# Substitutions in a minibinder against a Fido domain-containing protein

Target, a bacterial Fido domain-containing protein: MLQPWFLDIDHTMQLHRSLIETYGGSEGIRDVGLPHSALAMPQASFGGEFLHRDLFEMAAAYLYHIVQNHPFIDGNKRTGAAAAIIFLSMNDMELIVEDS

Starting binder: PVLIKIRDLGGEDPDRYDVYLLSDDGKDKELDASPAVRSFFRRARATLDADDDDGLSAPQIMRMILRDQLVRAIAERFRNR

All structures and outcomes here are computed predictions, not measurements.

## Round 1: I6V/R81K

Binder I6, in the first strand, pairs with target I96 and E98 and touches L95; loop residue R81 touches target W5. Do I6V/R81K favour predicted complex formation?

Result: Predicted formation is unaffected. V6 keeps the backbone pairing, which may matter more than side-chain size, while K81 only grazes target W5. Only improvements are carried forward, so the starting binder remains the best design so far.

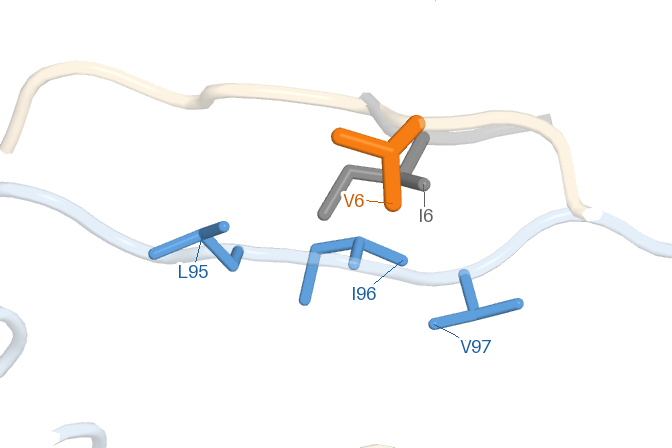
I6V beside target L95, I96 and V97, with the old side chain gray, the new one orange and target residues blue. Here and below, any dashes link polar atoms that lie close in one sampled model; the discussion ignores those that don't recur across predictions.

## Round 2: I4V/R77E

Binder I4 pairs with the target strand and contacts target F56 and L95; R77, in helix 3, grazes target Q14. Do I4V/R77E make the modelled binder stickier?

Result: No, about equally sticky in prediction. V4 loses target F56 but stays paired, and E77 hydrogen-bonds to target Q14, for no net gain.

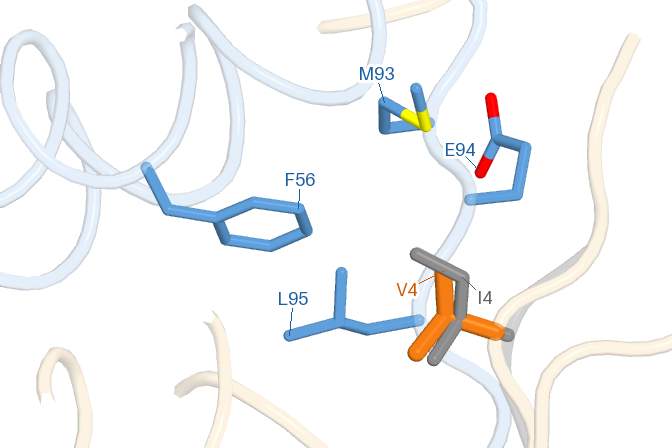
I4V beside target F56 and L95.

## Round 3: D68I/R81K

Binder D68, in helix 3, hydrogen-bonds to target Y23; R81 touches target W5. Do D68I/R81K weaken predicted binding?

Result: Not weaker, just equivalent in the model. I68 rests against target Y23 and K81 has no lasting contact, suggesting that the hydrogen bond is dispensable.

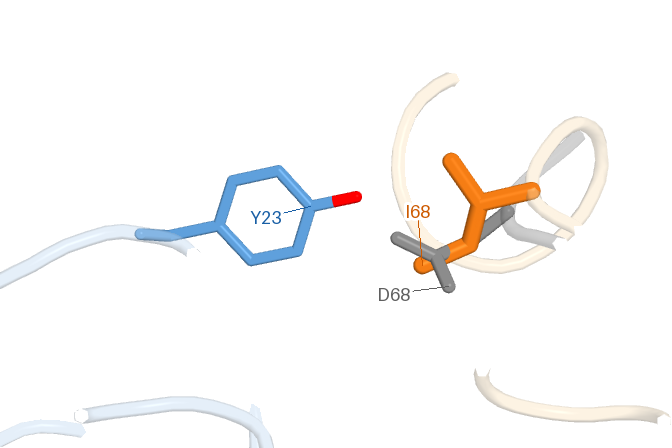
D68I beside target Y23.

## Round 4: D54Y/I61Y

Binder loop residue D54 forms a salt bridge with target R78; I61, in helix 2, touches target K77. Would D54Y/I61Y leave predicted binding unaffected?

Result: Yes, essentially unaffected. Y54 loses contact, while Y61 lies against target K77 and R78 and hydrogen-bonds to the latter's backbone. Loss and gain may cancel.

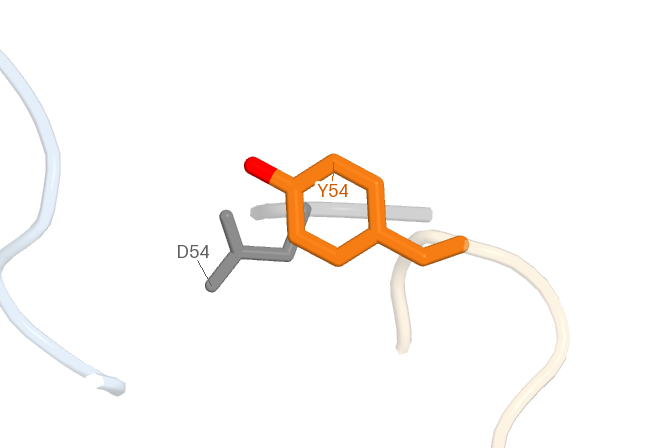
D54Y, with the old binder laid onto the new pose and no target residue near enough to draw.

## Round 5: T47I/R72K

Binder T47, in helix 1, contacts target L63, Y64 and V67; R72, in helix 3, skims the target strand. Does predicted binding drop with T47I/R72K?

Result: No, it holds steady. I47 meets the same hydrophobic patch, apparently gaining little from being less polar, and K72 makes no stable contact.

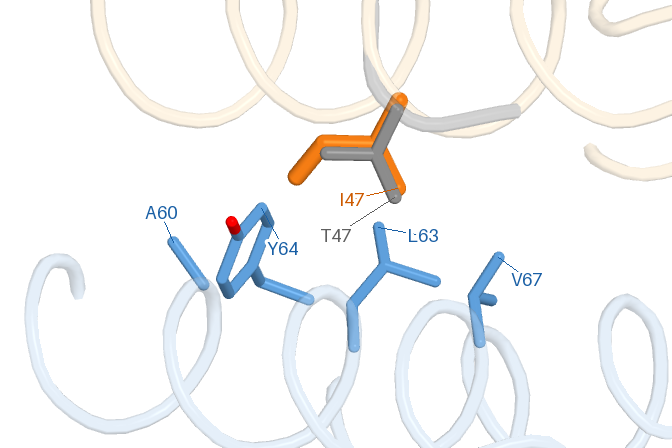
T47I beside target L63, Y64 and V67.

## Round 6: L9I/A36I

Binder loop residue L9 brushes target S100; A36, in helix 1, touches target F56. Do L9I/A36I favour or disfavour predicted binding?

Result: Neither, it seems. Both keep their partners, so the extra bulk at 36 apparently finds nothing new to grip.

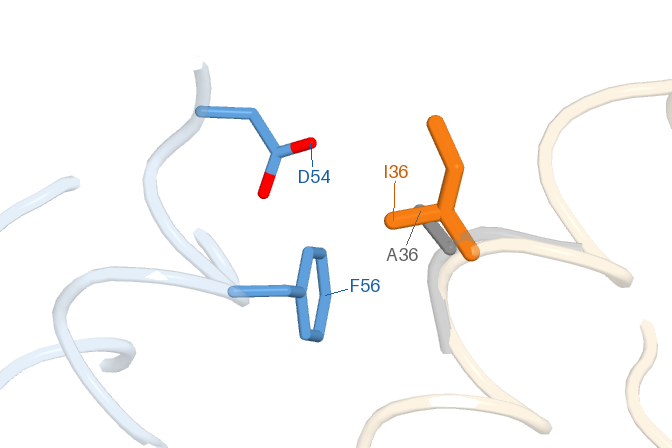
A36I beside target D54 and F56.

## Round 7: I4T/F40Q

Binder I4 pairs with target E94 and I96; F40, in helix 1, nestles among target F56, A59, A60, A84 and I85. Do I4T/F40Q favour predicted complex formation?

Result: Formation is disfavoured in the model, and the pair is dropped. T4 loses its backbone pairing, and Q40 reaches only target E57 and A60. A polar amide probably suits this hydrophobic pocket poorly, though either substitution could be responsible.

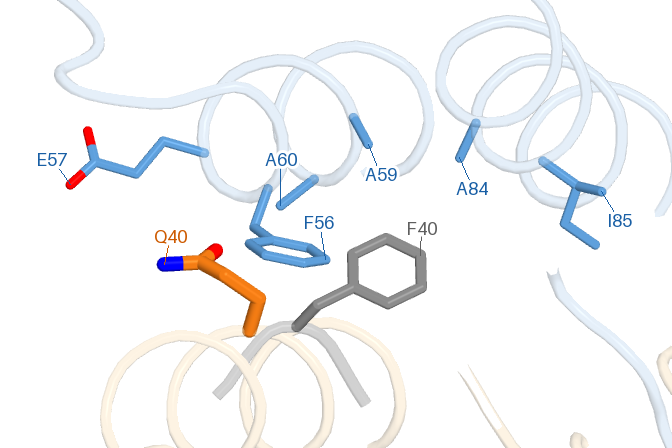
F40Q beside target F56, E57, A59, A60, A84 and I85.

## Round 8: M64I/L70D

Binder M64, in helix 2, contacts target Y23 and R78; L70, in helix 3, contacts target S18 and T22. Do M64I/L70D make the modelled binder stickier?

Result: No, about equally sticky in prediction. I64 keeps target Y23, while D70 hardly reaches its partners, suggesting that their small polar patch contributes little.

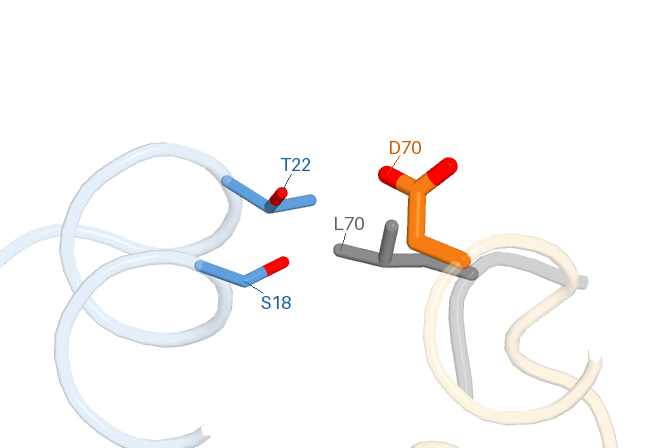
L70D beside target S18 and T22.

## Round 9: L56E/D68M

The backbone of binder loop residue L56 hydrogen-bonds to target K77, and D68 bonds to target Y23. Do L56E/D68M weaken predicted binding?

Result: Not weaker, just equivalent. E56 keeps the backbone bond and adds a salt bridge with target R78; M68 touches target L19 and Y23. The contacts do not explain why nothing is gained.

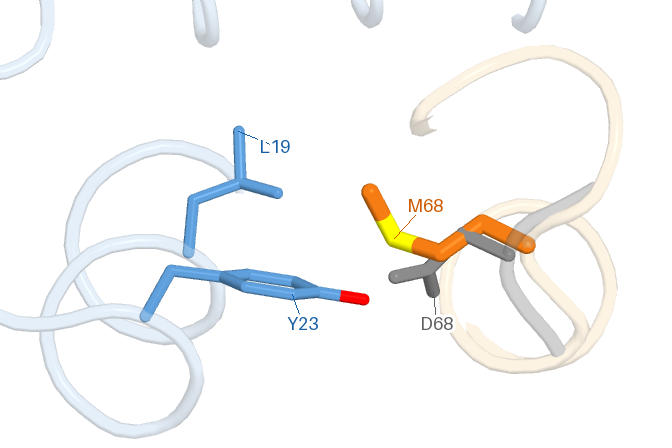
D68M beside target L19 and Y23.

## Round 10: D51Y/R67F

In the binder's loops, D51 hydrogen-bonds to target H70 and K77, and R67 forms a salt bridge with target D99. Would D51Y/R67F leave predicted binding unaffected?

Result: Yes, essentially unaffected. Y51 keeps its backbone bond to target K77 and touches V67 and Q68; F67 lies against target V97 and D99. Aromatic packing may offset the lost polar bonds.

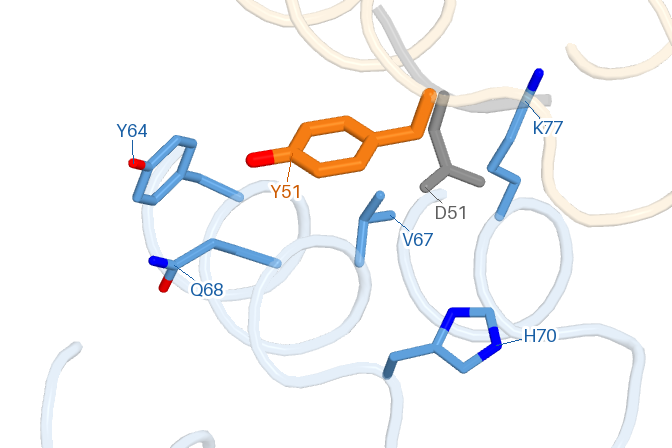
D51Y beside target V67, Q68, H70 and K77.

## Round 11: V2L/I6N

Binder V2 pairs with target D92 and E94, and I6 with target I96 and E98. Does predicted binding drop with V2L/I6N?

Result: No, it holds steady, and the starting binder stays the best design so far. The strand pairing reverses direction: binder L3, K5 and R7 now bond to target E98, I96 and E94. L2 touches target V97, and N6 touches target F56 and L95. Either direction seems acceptable.

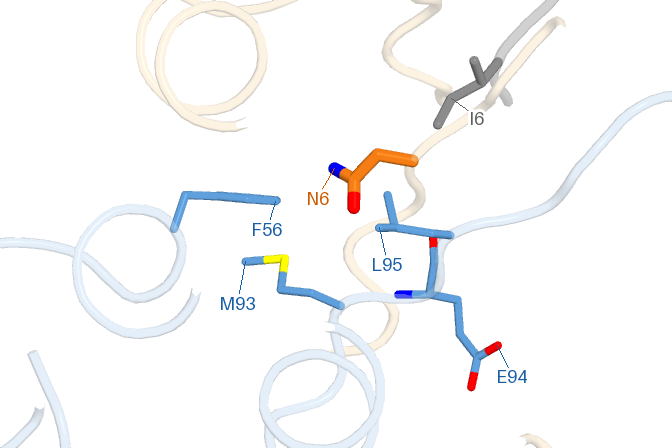
I6N beside target F56 and L95, with the old binder laid onto the new pose.

## Round 12: G10N/V71I

Binder loop residue G10 has no lasting target contact; V71, in helix 3, touches target I86. Do G10N/V71I favour or disfavour predicted binding?

Result: They favour it, giving a new best design so far. N10 hydrogen-bonds to target D92, and the larger I71 reaches target L19 as well as I86. The strand again reverses, which brought no gain in round 11. N10 may anchor that arrangement while I71 improves hydrophobic packing, but their effects cannot be separated.

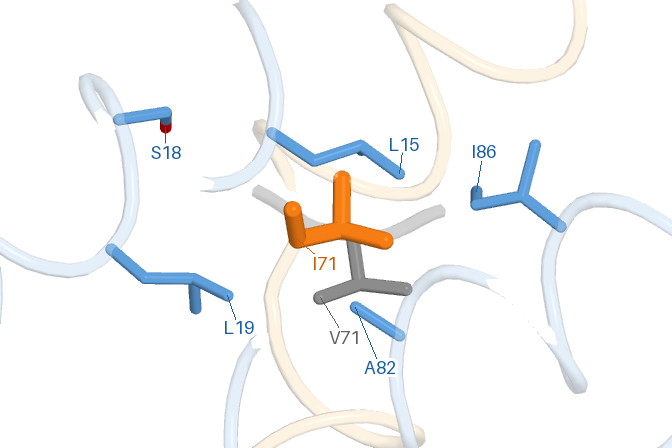
V71I beside target L19 and I86.

## Round 13: S39Y/D68P

With G10N/V71I retained, binder S39, in helix 1, makes no stable contact, and D68 still bonds to target Y23. Do S39Y/D68P favour predicted complex formation?

Result: Formation is favoured in the model, and both join the best design so far. Y39 rests against target E57, P68 loses contact, and binder D54 gains a salt bridge with target K77. Tyrosine may extend the interface, or proline may stiffen the start of helix 3; neither is tested alone.

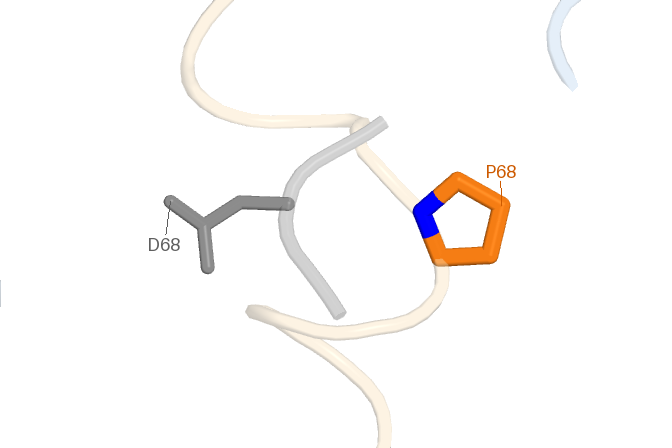
D68P, with the old binder laid onto the new pose and no target residue near enough to draw.

## Round 14: M64E/I65V

In binder helix 2, M64 contacts target Y23 and R78, and I65 contacts target L19, R78, A81, A82 and I85. Do M64E/I65V make the modelled binder stickier?

Result: No, about equally sticky in prediction, so neither is kept. E64 retains its backbone bond to target Y23. V65 loses target L19 and I85, but its remaining contacts apparently suffice.

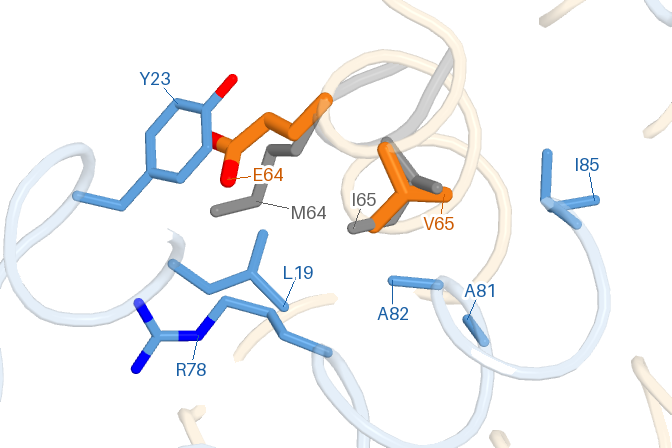
M64E/I65V beside target L19, Y23, R78, A81, A82 and I85.

## Round 15: I61Q/M64V

Binder I61 lies against target K77 and R78, and M64 against target Y23 and R78. Do I61Q/M64V weaken predicted binding?

Result: Yes, a weaker binder is predicted, and both are dropped. Q61 keeps its partners, V64 loses target R78, and binder I65 loses target L19. Round 14 tolerates similar losses, so contacts explain little. Glutamine may cover the target side chains' nonpolar stems less well than isoleucine or tyrosine.

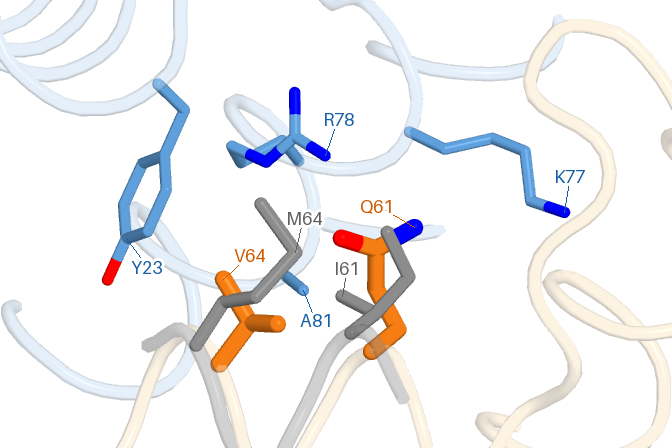
I61Q/M64V beside target Y23, K77 and R78.

## Round 16: I6N/N10Y

Binder I6 now contacts target F56 and L95, and N10 hydrogen-bonds to target D92. Would I6N/N10Y leave predicted binding unaffected?

Result: No, predicted binding drops sharply, and both are discarded. N6 moves to target M93, Y10 loses contact, and the strand pairing slips by two residues. Since I6N is tolerated in round 11, losing the N10 anchor is a plausible cause, although the surrounding sequence differs.

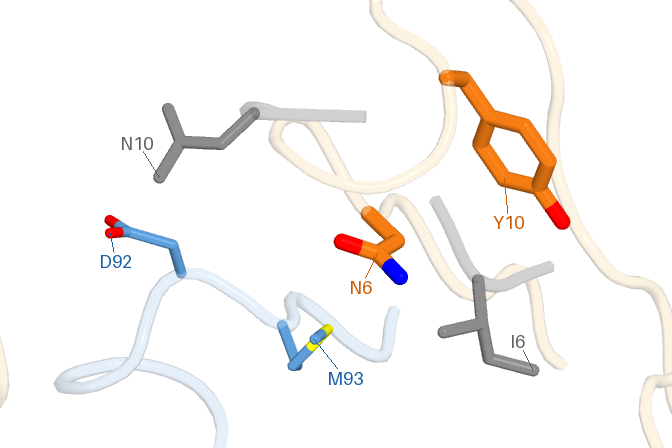
I6N/N10Y beside target D92 and M93, with the old binder laid onto the new pose.

## What this target wants from a binder

The best design overall, from round 13, carries G10N/S39Y/D68P/V71I and is predicted to bind far better than the start, with a confidently modelled interface.

Final binder: PVLIKIRDLNGEDPDRYDVYLLSDDGKDKELDASPAVRYFFRRARATLDADDDDGLSAPQIMRMILRPQLIRAIAERFRNR

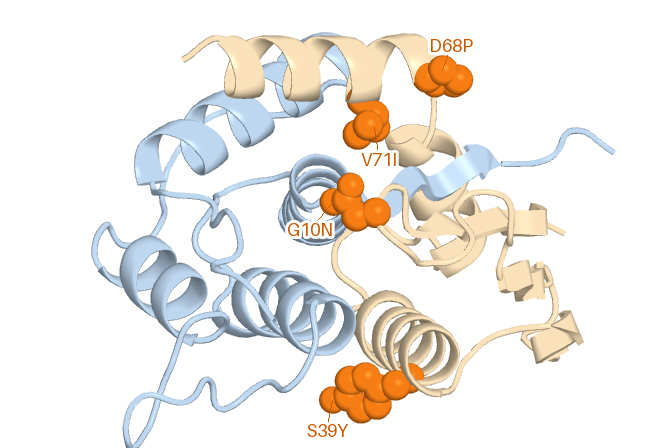
The whole final complex, with the target pale blue, the binder pale orange and the changed side chains as orange spheres.

The predictions favour a binder strand paired along target D92 to E98, with hydrophobic residues at binder positions 4 and 6 and asparagine at 10. They also favour nonpolar packing on the target helices: binder F40 in the pocket between target F56 and I85, I61 against target K77 and R78, I65 or valine over target A81 and A82, and I71 against target I86. Binder Y39 and P68 help as a pair, and the backbones of binder residues 48, 51 and 56 hold target K77.

Extra bulk at binder position 36 or an added salt bridge at 56 brings no evident predicted gain. The combinations to avoid are I4T/F40Q, I61Q/M64V and especially I6N/N10Y, each of which puts a polar side chain where a hydrophobic one meets the target.